# Designing an antibody Fv against a bacterial short subunit dehydrogenase

The target is a bacterial short subunit dehydrogenase, possibly one domain of it: MNRLNEKVALVMGAGRGIGRATAKLFASEGAKVAVLSRTQTQIDAVVSEIAAAGGTAIGIRCDISEAEQILSAVDKVVTTWGAIDILVNNALDSSVVFSTVGLLPVSMTPC

The starting Fv, with its heavy (H:) and light (L:) chains each numbered sequentially: VH: EVQLVESGGGLVKPGGSLKLSCAASGFTFSNYHMSWVRQTPEKRLEWVAMIWDDGSGTYYPDSVKGRFTISRDNAKNTLYLQMSSLRSEDTAMYYCARSSFLRGFDYWGQGTLVTVSS VL: DIQMTQSPASQSASLGESVTITCLASQTKIMYVAWYQQKPGKSPQLLIYAASNLADGVPSRFSGSGSGTKFSFKISSLQAEDFVSYYCQQRYGASVTFGGGTKLEIK

Co-folded model of the target and the binder:
């Protein structure tokens, strides 16, 4: 079911748990998914799972407590796919995320 | 204090080559994407290259693609622009700029002048 | 590539007046624009990012607005140092495009 076809989604905390499940679901619905986590091995695993299922993803290591890393990650997603349509915030403390990307004209989805 | 200092500009003949440098200080250089932006004699601003913070991605507009190469040395806090096959329309003030999609070009150097003339 | 049409190319105004500068994007794909000031002999300086946010240290008389294809930049209560040049900038993907600039001149 391609409900998100051609959409670009940035998923924070996507290396495990709910974030990982969200990234895989969005990719299965046709989204291009940026998988953000602090842990490179978790990122690589999720990206590989999405690719194996025929989906599209890139992985970006990002500590969401650091504004410059969030800015860098957004830049990489925009550079790769043009824009961001959906931002999924999967973090307990999202104050840096909101102050950094809260003005993006995108759908922001807390988990 | 963030500082960006360009160097390496000068006079070159058409078809020639030149390498620009930008020394960065006052911030963690390896955390930021960097760009070169030029300003023509007509005062038009033109982006000419971007490089990701770790150097793993480089991007150019069609006007310079294949002729210009952006690179960086994070150990030396230095950004580079290798220019080749230079044309008269490449005459400009070349600025080093800190790049961010969300924050724009928030810091610029003072520029280095490149003149391409017979 | 997305073209940015900045208008006017030049504008005369008096101290204390307000002026508005406009940028039109050729496509609706852009998310927002940045605005820069450039004083003679100096590099550009960021004033506005993400269409409406003031960069650190920028006086509140500067403001930005807009979305889609139309973006506006306003200076309220013009001061002598404001009679310089202004540029808008958009980005889509890796591609960055600047407007043609507006020179603001004292009347």
């Amino acid at each position: 079911m391609n409900r998100l076809n051609e959409k670009v989604a940035l998923v924070m905390g996507a290396g495990r748990g709910i974030g990982r499940a969200t990234a895989k679901l969005f990719a299965s619905e046709g989204a291009k998914v940026a998988v953000l986590s602090r842990t490179q091995t978790q990122i690589d695993a999720v990206v590989s799972e999405i690719a194996a299922a025929g989906g599209t993803a890139i992985g970006i290591r990002c500590d969401i407590s650091e504004a410059e890393q969030i800015l860098s990650a957004v830049d990489k997603v925009v550079t790769t796919w043009g824009a961001i349509d959906i931002l999924v915030n999967n973090a307990l403390d999202s104050s840096v995320v909101f102050s950094t990307v809260g003005l993006l004209p995108v759908s922001m989805t807390p988990c | 204090e963030v500082q960006l200092v360009e160097s390496g500009g000068g006079l070159v003949k058409p078809g020639g080559s030149l390498k620009l440098s930008c020394a960065a200080s006052g911030f963690t250089f390896s955390n930021y994407h960097m760009s070169w932006v030029r300003q023509t004699p007509e005062k038009r601003l033109e982006w000419v290259a971007m490089i990701w913070d770790d150097g793993s991605g480089t991007y150019y507009p069609d006007s310079v693609k294949g002729r210009f190469t952006i690179s960086r040395d994070n150990a030396k806090n230095t950004l580079y622009l290798q220019m080749s096959s230079l044309r008269s329309e490449d005459t400009a003030m070349y600025y080093c700029a800190r790049s961010s999609f969300l924050r724009g070009f928030d810091y610029w150097g003072q520029g280095t002048l490149v003149t391409v003339s017979s | 590539d997305i073209q940015m049409t900045q208008s006017p190319a030049s504008q005369s105004a008096s101290l204390g007046e307000s002026v508005t500068i406009t940028c039109l994007a050729s496509q609706t794909k852009i998310m927002y624009v940045a605005w820069y000031q450039q004083k003679p002999g100096k590099s550009p300086q960021l004033l506005i990012y993400a269409a409406s946010n003031l960069a650190d240290g920028v006086p509140s008389r500067f403001s930005g607005s807009g979305s889609g294809t139309k973006f506006s930049f306003k200076i309220s209560s013009l001061q002598a140092e404001d009679f310089v040049s202004y540029y808008c900038q958009q980005r889509y993907g890796a591609s960055v495009t600047f407007g043609g600039g507006t020179k603001l001149e004292i009347k």

Every structure here is a computed model of the complex, and every binding outcome is a prediction rather than a measurement.

## L:Tyr92→Gly and L:Ala94→Met

In CDR-L3 of the starting design, our first reference, L:Tyr92 rests against target Gly82 and L:Ala94 grazes target Thr79. Replacing both is predicted to impair binding. Methionine reaches Thr79, but glycine holds no contact, and CDR-H3 loses some packing. Removing the ring and loosening the backbone may cost more than methionine adds.

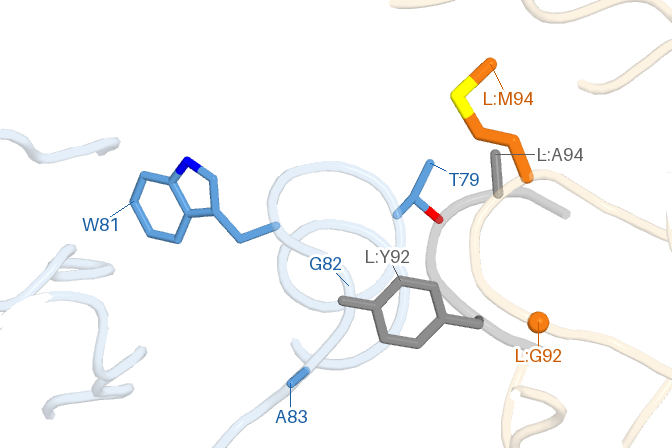
L:Tyr92→Gly and L:Ala94→Met near Thr79 and Gly82, with old side chains gray, new ones orange and target residues blue. Only one of the repeated predictions is pictured each time, with dashes for its possible hydrogen bonds; only those that persist from model to model count as bonds in the text.

## H:His33→Glu, L:Tyr92→Thr and L:Ala94→Glu

The same light-chain positions change along with H:His33, which hydrogen-bonds to target Ser72 and lies against Asp75 and Lys76. This variant is predicted to impair binding severely. No reliable docking emerges, so I can only suspect that the new carboxylates sit poorly near Asp75.

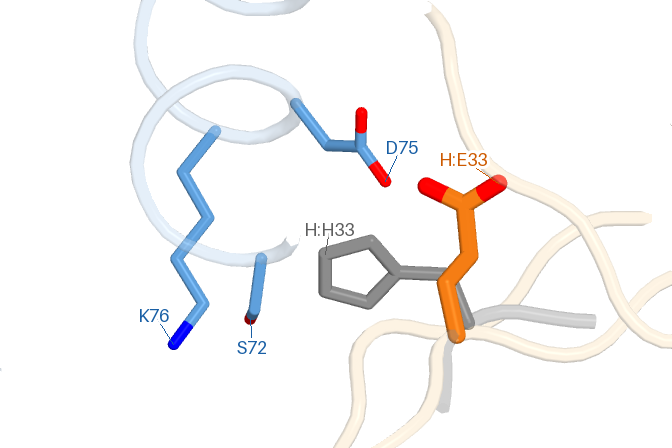
H:His33→Glu with target Ser72, Asp75 and Lys76.

## H:Asn31→Met and L:Arg91→Tyr

H:Asn31 hydrogen-bonds to target Glu68, while L:Arg91 forms a salt bridge with Asp75 and a hydrogen bond to Thr79. Predicted binding is essentially unchanged, and the reference stays. Methionine lies along Glu68 and Gln69, and tyrosine covers Val78 and Thr79, so packing may compensate for the lost polar bonds.

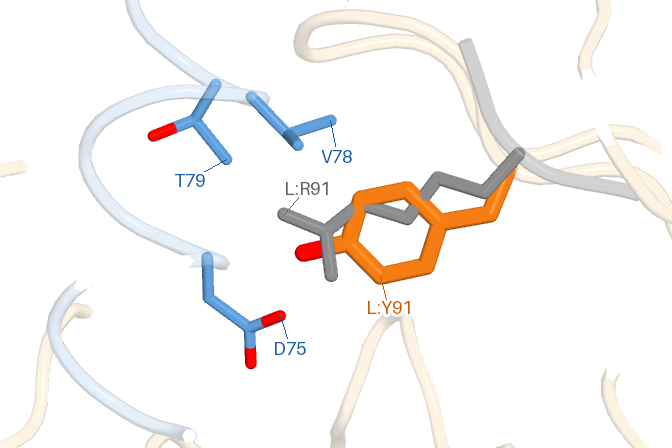
L:Arg91→Tyr with target Asp75, Val78 and Thr79.

## H:Tyr59→Pro, H:Ser100→Arg and H:Phe101→Ile

H:Tyr59 in CDR-H2 leans on target Thr79. In CDR-H3, H:Ser100 brushes Leu71 and Asp75, and H:Phe101 contacts Asp75 and Val78, its backbone hydrogen-bonding to Asp75. The combination is predicted to impair binding. Arginine pairs with Glu68 and isoleucine keeps the backbone bond, but proline leaves Thr79 and L:Arg91 loses its salt bridge. Those losses may outweigh the new charge pair.

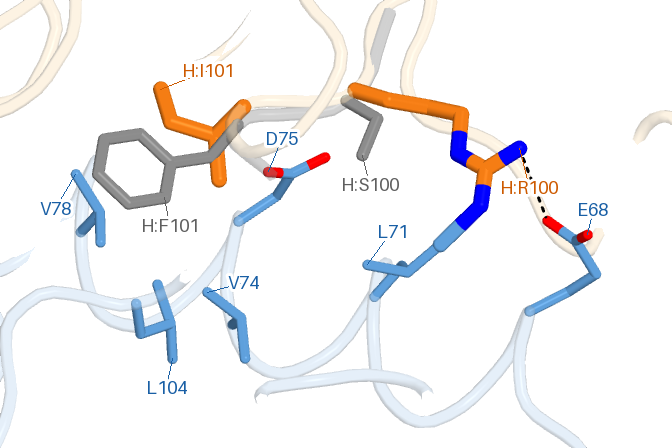
H:Ser100→Arg and H:Phe101→Ile with target Glu68, Leu71, Asp75 and Val78.

## H:Tyr59→Lys

Here only the tyrosine against target Thr79 changes, and the edit is predicted to impair binding. Lysine still touches Thr79, so the contacts do not explain it. A flat, neutral ring may suit this spot better than a flexible, charged chain.

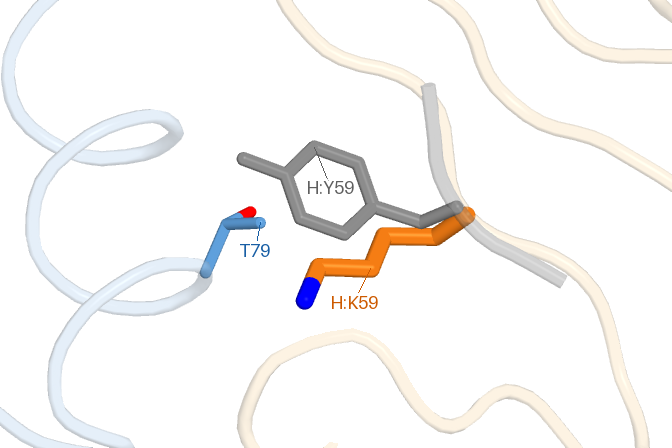
H:Tyr59→Lys beside target Thr79.

## H:Trp52→Tyr, H:Arg103→Ser and L:Asn53→Met

H:Trp52 covers target Lys76 and Thr79, H:Arg103 contacts Leu71 and bonds to the Thr100 backbone, and L:Asn53 meets Leu103. Together the edits are predicted to impair binding. Tyrosine keeps the packing and adds a hydrogen bond to Thr80, but serine disengages and methionine only skims Leu103. The Fv shifts, losing an H:His33 bond to Ser72 and hydrophobic contacts from H:Leu102, which plausibly explains the decline.

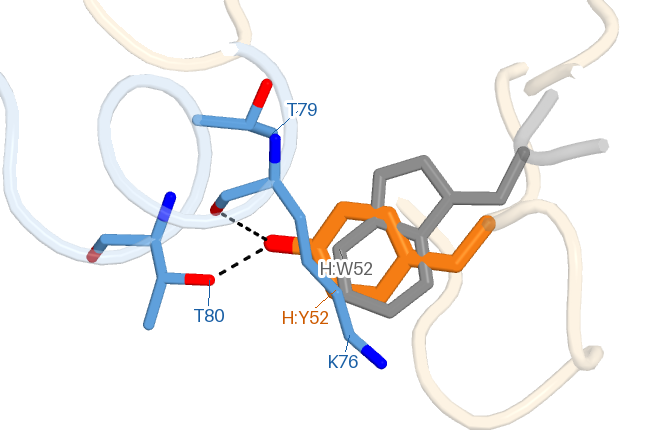
H:Trp52→Tyr with target Lys76, Thr79 and Thr80.

## H:Trp52→Gln, H:Ser100→Asn and H:Arg103→Val

This variant replaces the ring over target Lys76 and Thr79, the serine near Asp75 and the arginine on Leu71. It is predicted to impair binding sharply. The complex cannot be modelled with confidence; losing the aromatic surface is one possible cause among the three edits.

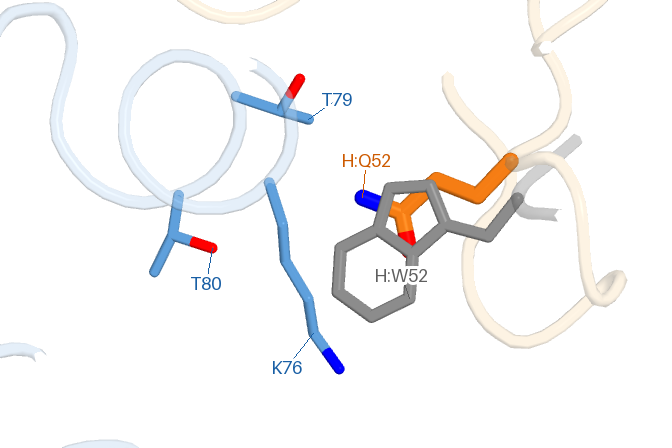
H:Trp52→Gln with target Lys76, Thr79 and Thr80.

## H:Tyr59→Arg, H:Ser100→Val and H:Phe101→Trp

Again the edits fall on the tyrosine at target Thr79 and the CDR-H3 pair facing Leu71, Asp75 and Val78. The set is predicted to impair binding greatly. All the new side chains touch the target, but position 101 loses its backbone bond to Asp75, and neighbouring contacts disappear. Added bulk may keep the loop from seating against the helix.

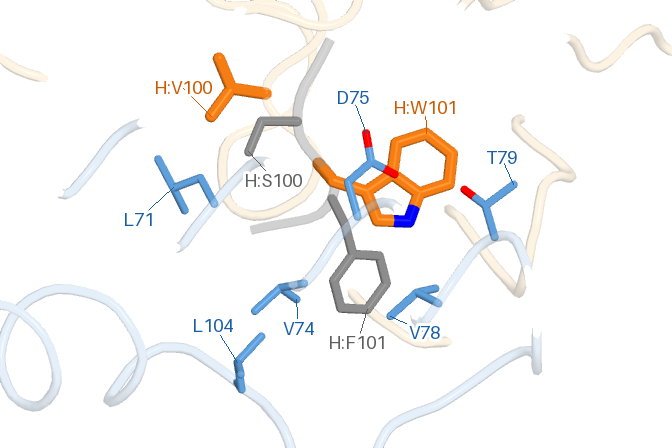
H:Ser100→Val and H:Phe101→Trp with target Leu71, Asp75 and Val78.

## H:Asn31→Ala

Trimming the CDR-H1 asparagine that hydrogen-bonds to target Glu68 is predicted to leave binding about the same, so the reference stands. Alanine hardly reaches Glu68. The bond probably adds little, perhaps because water can replace it.

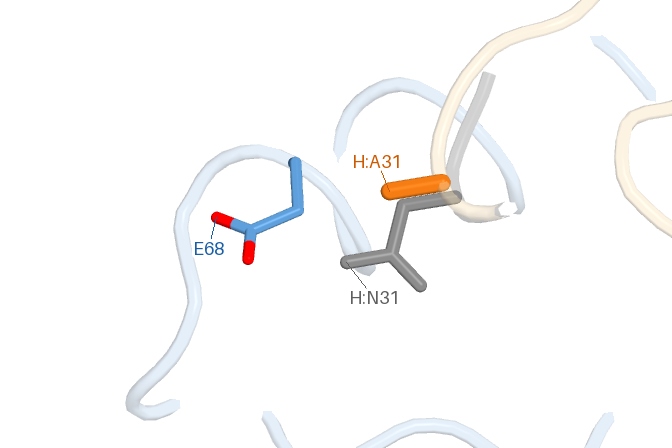
H:Asn31→Ala beside target Glu68.

## L:Asn53→Leu

This CDR-L2 asparagine sits against target Leu103, in a loop. With leucine there, predicted binding holds level, and the edit is not kept. The contact persists and L:Tyr32 joins it, yet a closer hydrophobic match seems to earn little here.

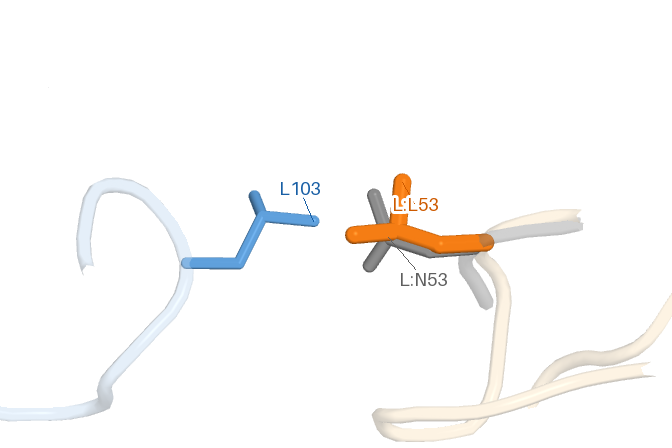
L:Asn53→Leu beside target Leu103.

## H:Phe101→Ala and H:Arg103→His

H:Phe101 engages target Asp75 and Val78, and H:Arg103 engages Leu71 and the Thr100 backbone. The pair is predicted to improve binding and becomes the reference. Alanine preserves the packing and the backbone bond, while histidine keeps Leu71 but gives up Thr100. L:Tyr32 gains Val78 and Ala83, and L:Ile30 also reaches Ala83. A slimmer CDR-H3 may let the light chain approach, though neither edit is tested alone.

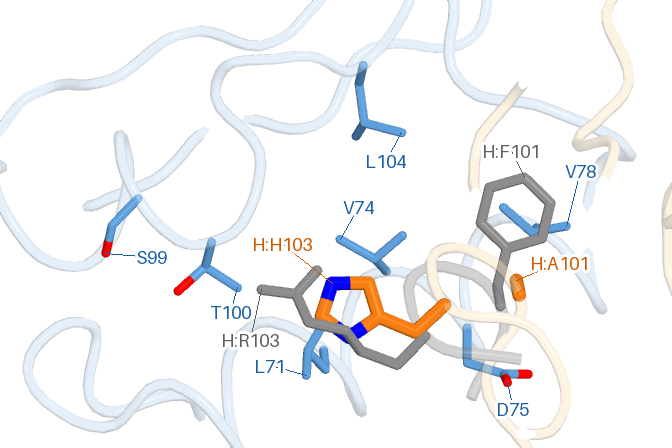
H:Phe101→Ala and H:Arg103→His with target Leu71, Asp75, Val78 and Thr100.

## H:Tyr59→Asp and L:Asn53→Phe

On the new reference, these residues still contact target Thr79 and Leu103, respectively. Changing them is predicted to impair binding substantially. Phenylalanine stays on Leu103, but aspartate lets go of Thr79, and the light chain loses contacts with Ala83 and Ile84. Since lysine alone at H:59 was unfavorable, I suspect the missing tyrosine, although phenylalanine may contribute.

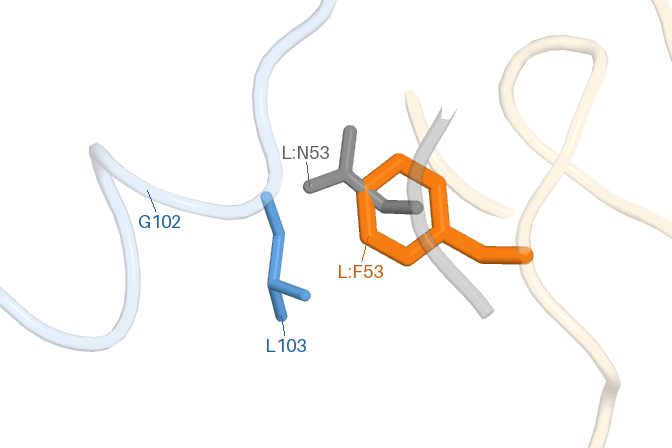
L:Asn53→Phe with target Gly102 and Leu103.

## H:Asp53→Asn

H:Asp53 in CDR-H2 hydrogen-bonds to target Ser72 and forms a salt bridge with Lys76. Its neutral counterpart is predicted to improve binding and is carried into the reference. Asparagine hydrogen-bonds to Lys76, and the Fv shifts: H:Asn31 gains packing with Glu68 and H:Leu102 with Val74, while H:Tyr59 and H:Ala101 lose theirs. The contacts give no clear explanation, but an amide may be cheaper to bury than a carboxylate.

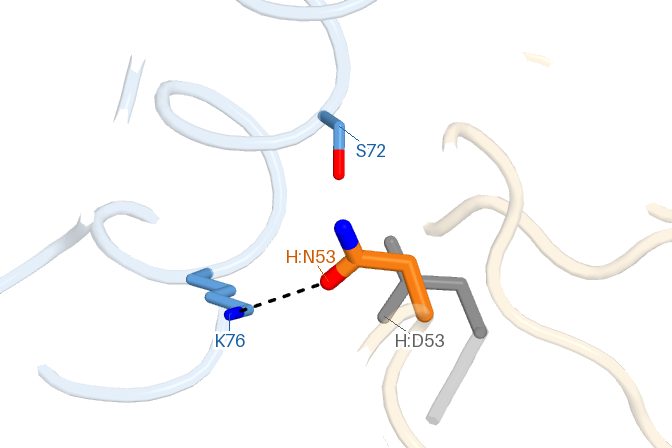
H:Asp53→Asn with target Ser72 and Lys76.

## H:Trp52→Phe, L:Ile30→Lys and L:Ala94→Pro

H:Trp52 lies over target Lys76 and Thr79, L:Ile30 now has no lasting contact, and L:Ala94 just reaches Thr79. This variant is predicted to improve binding, and all three edits enter the reference. Phenylalanine keeps both contacts, proline settles against Thr79, and lysine only brushes Asp85. H:Ser56 replaces H:Asn53 in bonding to Lys76, and H:Leu102 gains Val78. Compact rings may fit around Thr79 more snugly, but the credit cannot be divided.

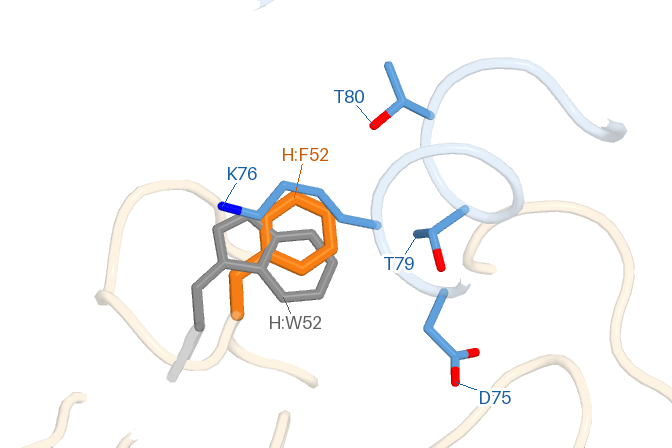
H:Trp52→Phe with target Asp75, Lys76, Thr79 and Thr80.

## H:Tyr32→Leu and L:Asp56→Glu

H:Tyr32 both stacks against and hydrogen-bonds to target Glu68, whereas L:Asp56 makes no stable contact. These edits are predicted to impair binding. Leucine touches Glu68 but cannot bond to it, and glutamate stays unengaged. The Fv shifts and, despite some regained contacts, loses hydrogen bonds from H:His33, H:Ser56 and H:Ser100. The tyrosine hydroxyl probably helps position the heavy chain.

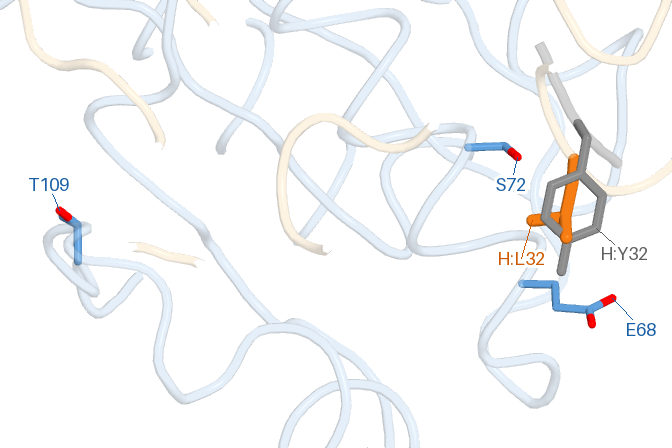
H:Tyr32→Leu with target Glu68 and Ser72.

## What this target wants

The best design carries H:Trp52→Phe, H:Asp53→Asn, H:Phe101→Ala, H:Arg103→His, L:Ile30→Lys and L:Ala94→Pro. It is predicted to improve binding greatly over the start, with a confidently modelled interface.

Its sequence is: VH: EVQLVESGGGLVKPGGSLKLSCAASGFTFSNYHMSWVRQTPEKRLEWVAMIFNDGSGTYYPDSVKGRFTISRDNAKNTLYLQMSSLRSEDTAMYYCARSSALHGFDYWGQGTLVTVSS VL: DIQMTQSPASQSASLGESVTITCLASQTKKMYVAWYQQKPGKSPQLLIYAASNLADGVPSRFSGSGSGTKFSFKISSLQAEDFVSYYCQQRYGPSVTFGGGTKLEIK

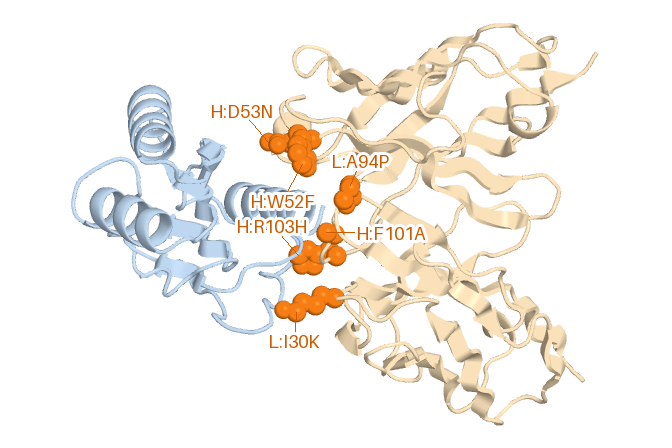
The final complex, with the target pale blue, the binder pale orange and side chains that differ from the start as orange spheres.

The predictions favor a binder that follows the target helix from Glu68 to Thr80. Its polar residues take hydrogen bonds: Glu68 from H:Tyr32, Ser72 from H:His33, and Asp75 from H:Ser100 and the CDR-H3 backbone. Lys76 pairs with H:Asp54 and H:Ser56, while neutral asparagine is preferred to aspartate at H:53.

The hydrophobic patch of Leu71, Val74 and Val78 suits H:His103, H:Leu102 and L:Tyr32, with alanine sufficient at H:101. Around Thr79, the models favor rings: an aromatic at H:52, tyrosine at H:59 and, less certainly, proline at L:94. H:31 tolerates methionine or alanine, and L:53 tolerates leucine.

The predictions argue against replacing H:Tyr59 and, with the caveat that these edits came in combinations, against enlarging H:100 and H:101, removing the rings at H:32, H:52 or L:92, and adding acidic side chains near Asp75 and Thr79.